Designing a minibinder against an FGGY carbohydrate kinase domain

A β-strand with an exposed edge poses a two-part chemical problem. A binder must match its backbone hydrogen bonds while fitting side chains to the greasy, polar and charged groups on either side. Here the strand belongs to the FGGY N-terminal domain-containing carbohydrate kinase of Enterobacteriaceae.

The target sequence is: MTQYWLGLDCGGSWLKAGLYDREGREAGVQRLPLCALSPQPGWAERDMAELWQACCTAVIRSLLTHSGVSGEQIVGIGISAQGKGLFLLDKNDKPLGNAILSSDRRAMEIVRRWQEDGIPEKLYPLTRQTLWTGHPVSLLRWLKEHEPERYAQIGCVMMTHDYLRWCLTGVKGCEESNISESNLYNMSRGEYDPCLTDWLGIAEINHALPPVVGSAEHLRGNHRSDSRTDWSESGYPRCRRPV

The 71-residue starting binder is: MSRISTIILLLPDGDPIFLVFDDEFGDDAVLRAYDADGRRVDIDDDDDDDGGYSIAEALRLHREIFRKLRS

Here is the predicted structure of the unmutated complex.
Amino acid sequence: MTQYWLGLDCGGSWLKAGLYDREGREAGVQRLPLCALSPQPGWAERDMAELWQACCTAVIRSLLTHSGVSGEQIVGIGISAQGKGLFLLDKNDKPLGNAILSSDRRAMEIVRRWQEDGIPEKLYPLTRQTLWTGHPVSLLRWLKEHEPERYAQIGCVMMTHDYLRWCLTGVKGCEESNISESNLYNMSRGEYDPCLTDWLGIAEINHALPPVVGSAEHLRGNHRSDSRTDWSESGYPRCRRPV
Amino acid sequence: MSRISTIILLLPDGDPIFLVFDDEFGDDAVLRAYDADGRRVDIDDDDDDDGGYSIAEALRLHREIFRKLRS
């Protein structure tokens, strides 16, 4: 039985997927334009369930159907995505509102206040990062101030790549190379640092930060909260049911 | 560089294995592997026995595929 590799690329404007054999020959390619929602000027959002459904129904299923490839023939999945964005799950692992994209500007006043308060100077020695409006921490602080009921319901903080991996596999986590640019991560210690969230005024989200996967640190506990999702049975490309 | 890449190996009779590439050291950088529980796993043997892919083969194919997808 011929083996195939599924590639999934989530850019800012396009979702693309392809099936490739072992020699890299293309069995099929599909693409779907992605439009950001802009409920107000300067806002950029995305419906999280729709993004996932577009992966399942418009892109991956179309590839399998048109190529005549069974999901059982998929031996590997490559995921590539833009690294940022704020994708929240509630405490029941359901999408919590729309994702807020890194181009979103709603947190401009929050960043300005942090600059006036000397917060960037406190963060930089630990994070080696500056602050800007589309950072997850800036958007989280905006939610705390403007949508406190939603903020209180946060169960998991993800970025675009984390969300897609979660949808495909049921595995929560983040990669060090991505999280190190978030202002949540102490570069010298190689771990999350509660001092950062204290200074940013968002300490409540510490319980909702996913583990950094593949690190030397270890893995205890929190990762298993989604074990009830049998991704091998319901996971794409091996799953027959919609998400 | 804001490229984030993960390879998921789908084993017919086992849990998935995740391969993560360290962007700081380029394409031949430290490869880390972990299971569905986020535990680090040893990758020395599983490519030859489980799907016919070597790590080098999987990495080469991944790069080629995403070059094509992004263009």

The binder's first strand pairs with target Val75, Ile77 and Ile79. Its second strand lies against target Arg165, Thr169 and Val171, while its helix covers target Trp5 and Gly7. Each candidate carries mutations in the binder and is compared with the best design so far. All structures and binding effects here are computed, not measured, however believable they look.

The first candidate, p.Ile8Gln + p.Val20Asn + p.Phe66Lys + p.Leu69Lys, is predicted to be very harmful. Binder Ile8 originally rests on target Ile77 and Ile79, Val20 on target Glu175, and the two helix residues on the surface around target Gly7. With all four made polar or charged, no reliable bound arrangement emerges. Lost hydrophobic packing is a likely cause, and the starting design stays.

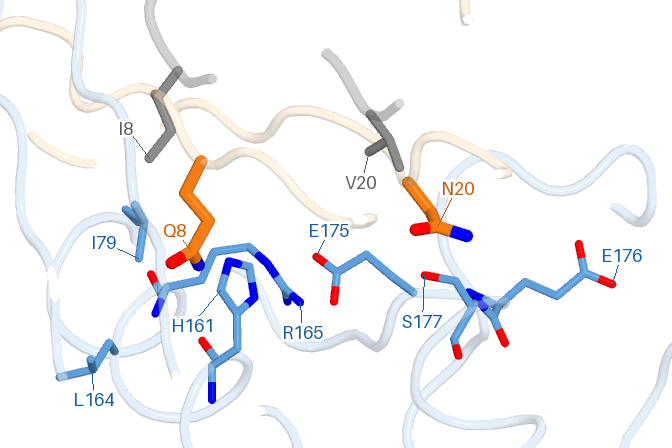
Mutations p.Ile8Gln + p.Val20Asn, overlaid on the earlier pose near target Ile79 and Glu175, with old side chains gray, new ones orange and target residues blue. Only one of the repeated predictions is pictured each time, with dashes for its possible hydrogen bonds; the text follows the consensus of the predictions, so the two can differ.

The pair p.Ile4Tyr + p.Arg32Tyr is computed to be favorable and is carried forward. In the first strand, binder position 4 trades contact with target His161 and Asn178 for packing on Ser177. Loop residue 32, formerly hydrogen-bonded to target Gly214, now packs on it and bonds to target Glu176 and Ser177. Tyrosine's ring and hydroxyl may suit this polar patch, though neither mutation can be credited alone.

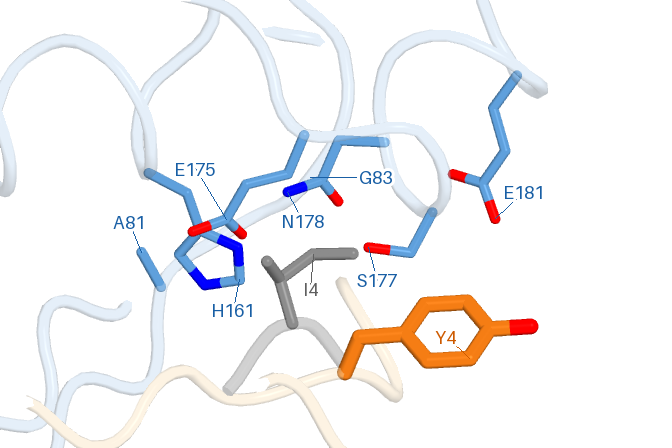
Mutation p.Ile4Tyr near target His161, Ser177 and Asn178.

Next, p.Val30Pro is predicted to be helpful and joins the best design so far. Neither side chain holds a lasting contact with the target. Proline restricts the backbone, so it may steady this binder loop and act indirectly. Elsewhere, binder Tyr4 gains a backbone hydrogen bond to target His161.

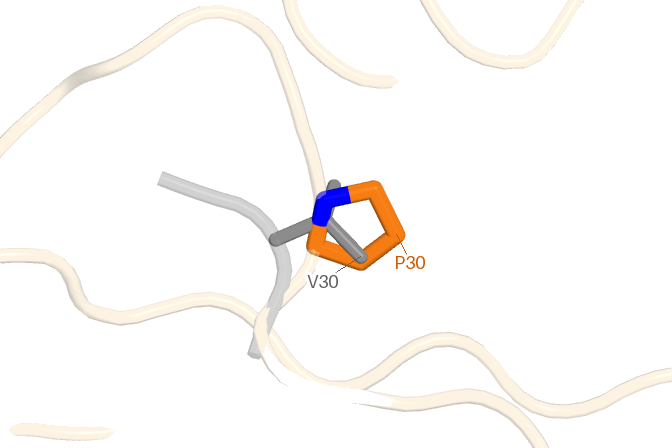
Mutation p.Val30Pro, with no target residue near enough to draw.

The loop mutation p.Gly38Met is computed to be strongly unfavorable and is dropped. Glycine makes a backbone hydrogen bond with target Gly214. Methionine gives this up, packs on target Val171, Val213 and His218, and bonds to His218 through its backbone. The exchange does not clearly explain so large a setback, but it shows that added packing is no guarantee of progress.

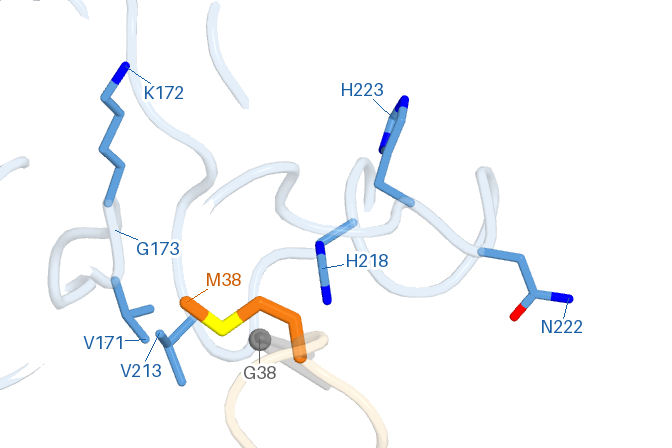
Mutation p.Gly38Met near target Val171, Val213 and His218.

The combination p.Thr6Met + p.Asp15Tyr + p.Phe18Ile + p.Tyr32Asp is predicted to be harmless, with no clear gain, and is not kept. Binder Met6 preserves strand pairing but swaps a hydrogen bond to target Glu175 for packing on Ile79, His161 and Arg165. Binder Tyr15 leaves target Ser227 for Arg241, Ile18 loses target Thr169, and Asp32 retains a bond to target Ser177. Gains and losses may cancel.

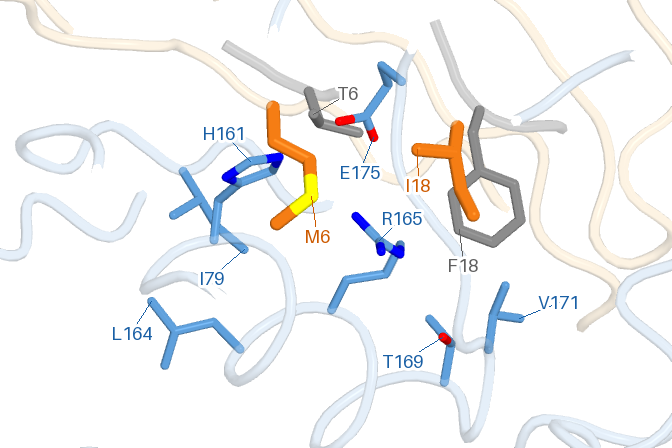
Mutations p.Thr6Met + p.Phe18Ile near target Ile79, Arg165 and Val171.

On its own, p.Tyr34Ile is predicted to be very harmful, so tyrosine stays. This binder loop residue hydrogen-bonds to target Arg165 and Glu175 and packs on Glu175, Val213 and Gly214. Isoleucine reaches only Val213. A short, branched side chain seems unable to span the surface that the ring covers.

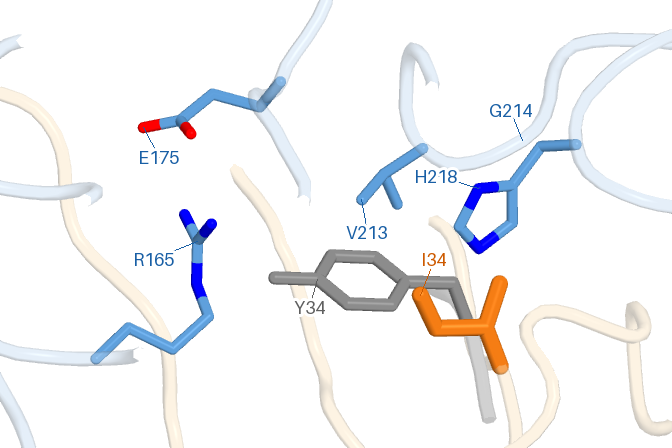
Mutation p.Tyr34Ile near target Arg165, Glu175 and Val213.

Together, p.Leu10Phe + p.Gly38Met + p.Arg39Asn + p.Phe66Ala are computed to be favorable, giving a new best design so far with a shifted pose. Binder Phe10 keeps its backbone bond to target Val75 and lies across Val75, Gly76 and Ile77. Binder Met38 packs on target Gly173 and Val213, while Asn39, like the arginine before it, only grazes the target. Binder Ala66 gives up broad helix packing, and Arg3 gains a salt bridge to target Asp9. Since p.Gly38Met fares badly alone, its effect apparently depends on its companions or on the new pose.

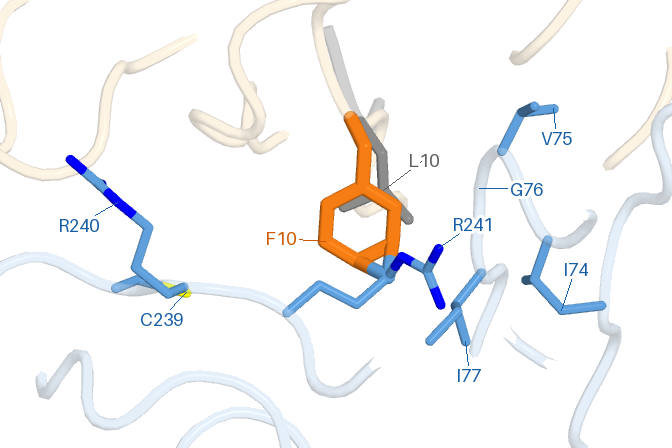
Mutation p.Leu10Phe beside target Val75, Gly76 and Ile77.

The candidate p.Phe10Trp + p.Arg70Phe is computed to be strongly unfavorable and is set aside. Binder Trp10 stays paired with target Val75 but stops packing on it and touches Cys239. Binder Phe70 replaces a glancing helix contact with packing on target Gly7, Leu8, Asp9 and Ser80. Meanwhile, binder Arg3 loses its bond to the backbone of target Ser80, and Thr6 its packing on target Ile79. Either bulky ring could be disturbing the first strand.

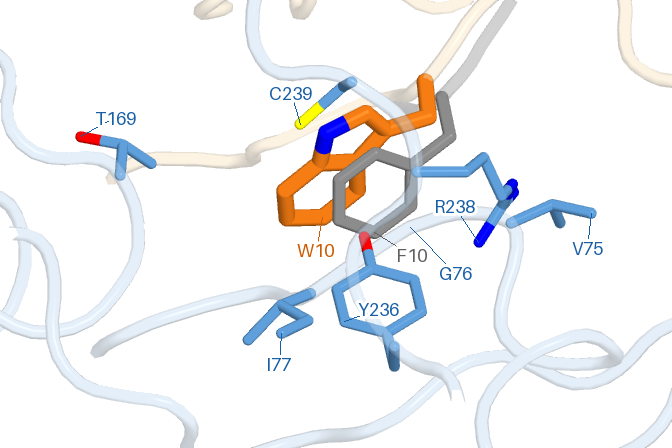
Mutation p.Phe10Trp near target Val75, Ile77 and Cys239.

For p.Arg3Phe + p.Ile8Leu + p.Lys68Glu + p.Leu69Ala, the effect is predicted to be very harmful, and none is kept. No dependable complex is modelled. Phenylalanine cannot reproduce binder Arg3's salt bridge to target Asp9, and glutamate cannot donate binder Lys68's hydrogen bond to target Gly24. Alanine shortens binder Leu69's reach toward target Gly7, while leucine reshapes the strand residue on target Ile77. Any of these could contribute.

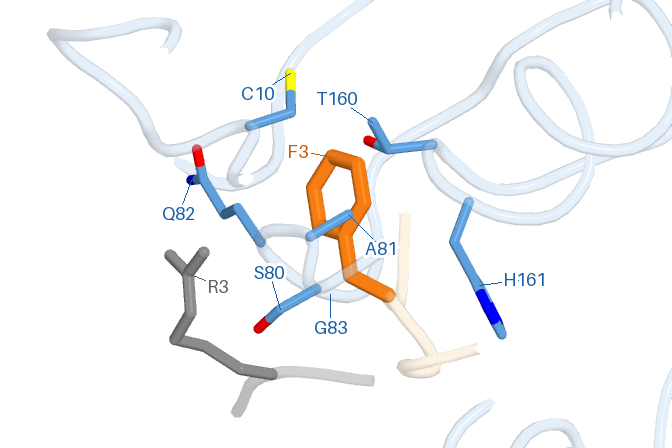
Mutation p.Arg3Phe, overlaid on the earlier pose near target Ser80, Ala81 and Gln82.

The set p.Arg3Gly + p.Tyr4Phe + p.Ile8Val + p.Asn39Met is predicted to be harmful and is also dropped. Binder Gly3 loses the links to target Asp9 and Ser80, although binder Arg70 picks up a salt bridge to Asp9. Binder Phe4 lacks the hydroxyl to bond with target Glu181, Val8 no longer packs on target Ile77 or Leu168, and Met39 finds no stable partner. Backbone pairing survives at positions 4 and 8, suggesting that it needs side-chain support.

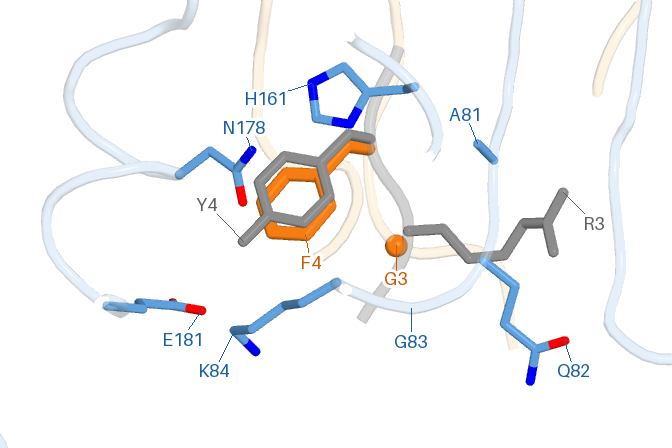
Mutations p.Tyr4Phe + p.Arg3Gly near target Ala81, Gln82 and Glu181.

The single mutation p.Tyr53Met is computed to be neutral and is not adopted. In this binder loop, tyrosine packs on target Gln3, Trp5, Arg22 and Val75 and bonds to the Arg22 backbone. Methionine keeps only the packing on Trp5 and Arg22, which appears to suffice.

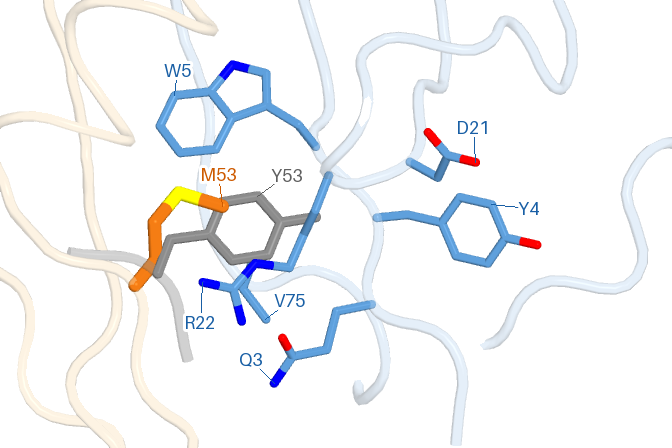
Mutation p.Tyr53Met near target Gln3, Trp5, Arg22 and Val75.

The candidate p.Asp22Asn + p.Ile43Glu + p.Tyr53Met + p.Ser71Arg is predicted to be helpful and becomes the best design so far. Binder Asp22, in the second strand, sits near the like charge of target Glu181. Asparagine removes that repulsion, packs on target Ser177 and bonds to it through the backbone. Terminal binder Arg71 turns a faint contact with target Lys16 into a backbone hydrogen bond, while position 43 remains without a stable partner. Met53 behaves as it does alone, so the gain probably comes from the others, with charge relief a plausible contributor.

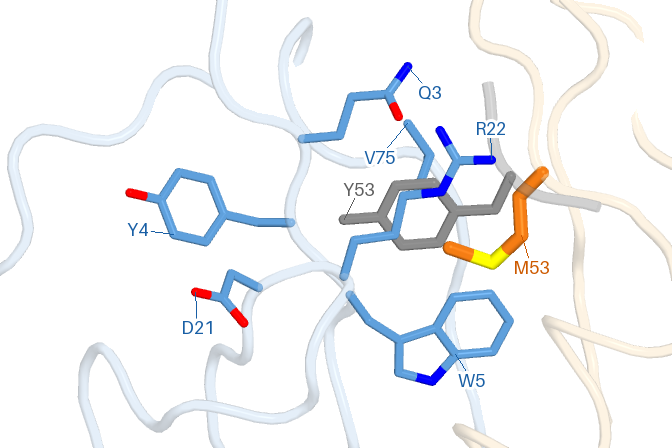
Mutation p.Tyr53Met beside target Trp5 and Arg22.

With p.Ala36Leu, the change is computed to be neutral, and alanine is retained. Alanine only brushes the target from its loop, whereas leucine packs on target Thr169, Val171 and Arg224 and makes a backbone bond to Arg224. Binder Ser5 and Thr6 lose hydrogen bonds to target His161, perhaps offsetting the new packing.

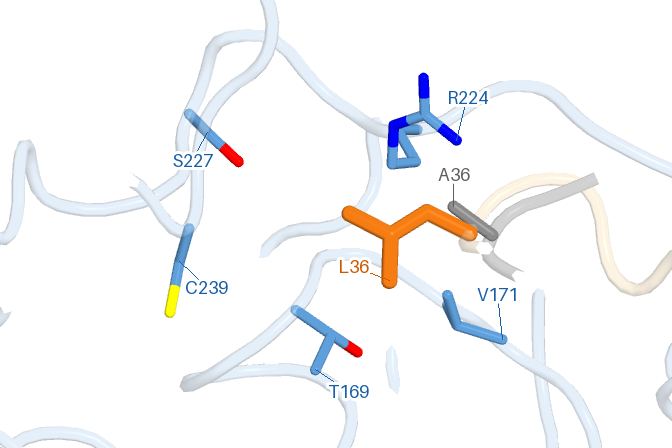
Mutation p.Ala36Leu near target Thr169, Val171 and Arg224.

The mutation p.Tyr34Phe is predicted to be harmless but brings no advantage, so it is not kept. By now binder Tyr34 bonds to the backbone of target Gly173 and packs on Val213. Phenylalanine loses the bond but packs on target Gly173, Cys174 and Val213. Set beside the isoleucine result in an earlier design, this suggests that the ring matters more than the hydroxyl.

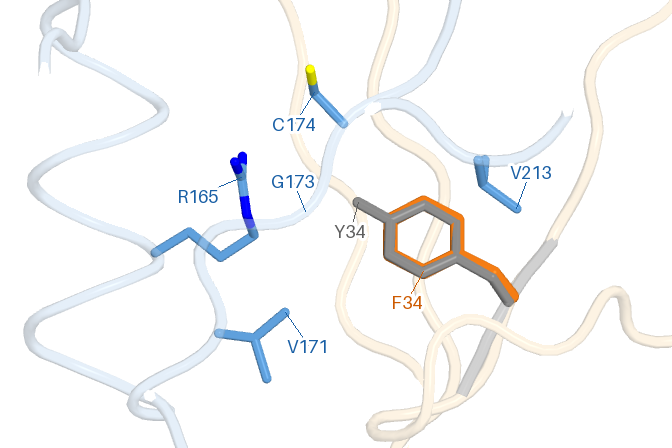
Mutation p.Tyr34Phe near target Gly173, Cys174 and Val213.

The group p.Phe10Ile + p.Glu57Ser + p.Leu61Ile + p.Leu69Lys is computed to be strongly unfavorable and is discarded. No convincing binding mode remains. The mutations remove binder Phe10's ring from target Ile74 through Ile77, end Glu57's salt bridge to target Arg22, and reshape Leu61 against target Trp5. They also put a charge where binder Leu69 packs on target Gly7, Leu8 and Asp9. Every candidate replacing Leu69 loses its pose, though always with other mutations present.

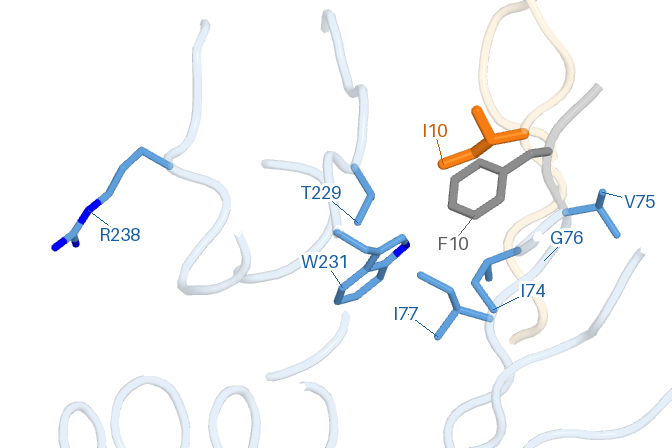
Mutation p.Phe10Ile near target Ile74, Val75, Gly76 and Ile77.

The candidate p.Met1Ala + p.Phe25Tyr + p.Ala36Leu + p.Ala66Leu is computed to be neutral, leaving the best design so far unchanged. Binder Ala1 loses a marginal contact with target Lys84, and Tyr25 keeps target Ser177 but loses Ser180. Binder Leu36 adds packing on target Thr169 and Val171, and Leu66 on target Asp9 and Ser80. Lost hydrogen bonds from binder Ser2 and Arg3 may balance these additions.

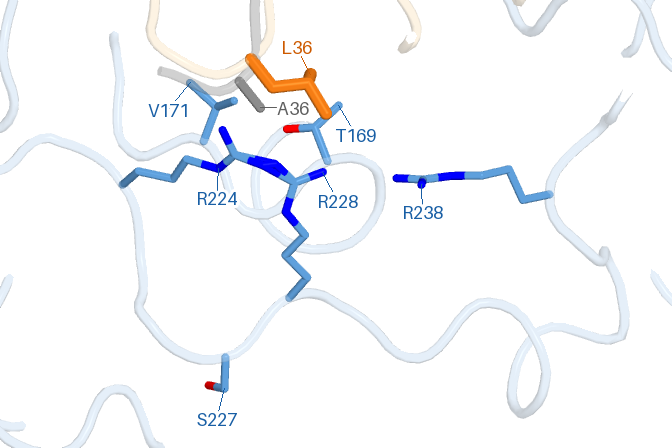
Mutation p.Ala36Leu beside target Thr169 and Val171.

The best design overall carries p.Ile4Tyr + p.Leu10Phe + p.Asp22Asn + p.Val30Pro + p.Arg32Tyr + p.Gly38Met + p.Arg39Asn + p.Ile43Glu + p.Tyr53Met + p.Phe66Ala + p.Ser71Arg. It is predicted to be far better than the start, with a confidently modelled interface.

Its sequence is: MSRYSTIILFLPDGDPIFLVFNDEFGDDAPLYAYDADMNRVDEDDDDDDDGGMSIAEALRLHREIARKLRR

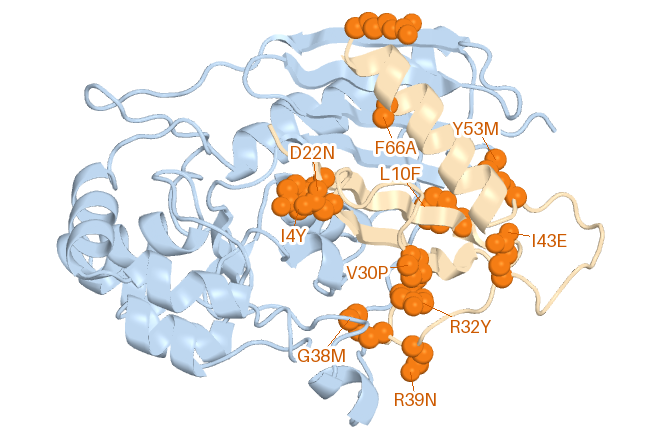
The final complex, with the target pale blue, the binder pale orange and side chains that differ from the start as orange spheres.

For this target, the predictions favor a binder strand whose positions 2, 4, 6, 8 and 10 pair with target Gly83, Ala81, Ile79, Ile77 and Val75. One end takes side chains that can make polar bonds, with binder Arg3 meeting target Asp9 and Tyr4 meeting target Glu181. The other takes hydrophobic ones, Ile8 and Phe10. Beside this strand, the favored design has an aromatic ring at binder position 34 against target Val213 and a neutral residue at 22. Its helix places Leu61 and Ile65 on target Trp5, Leu69 on target Gly7, and Glu57 against target Arg22.

The predictions argue against isoleucine at binder position 34 and methionine at 38 introduced alone. With less certainty, because the mutations come in groups, they discourage replacing binder Arg3 or Leu69, making the hydrophobic contacts polar, placing an acid near target Glu181, and combining tryptophan at 10 with phenylalanine at 70. Extra packing at binder position 36 brings no computed benefit.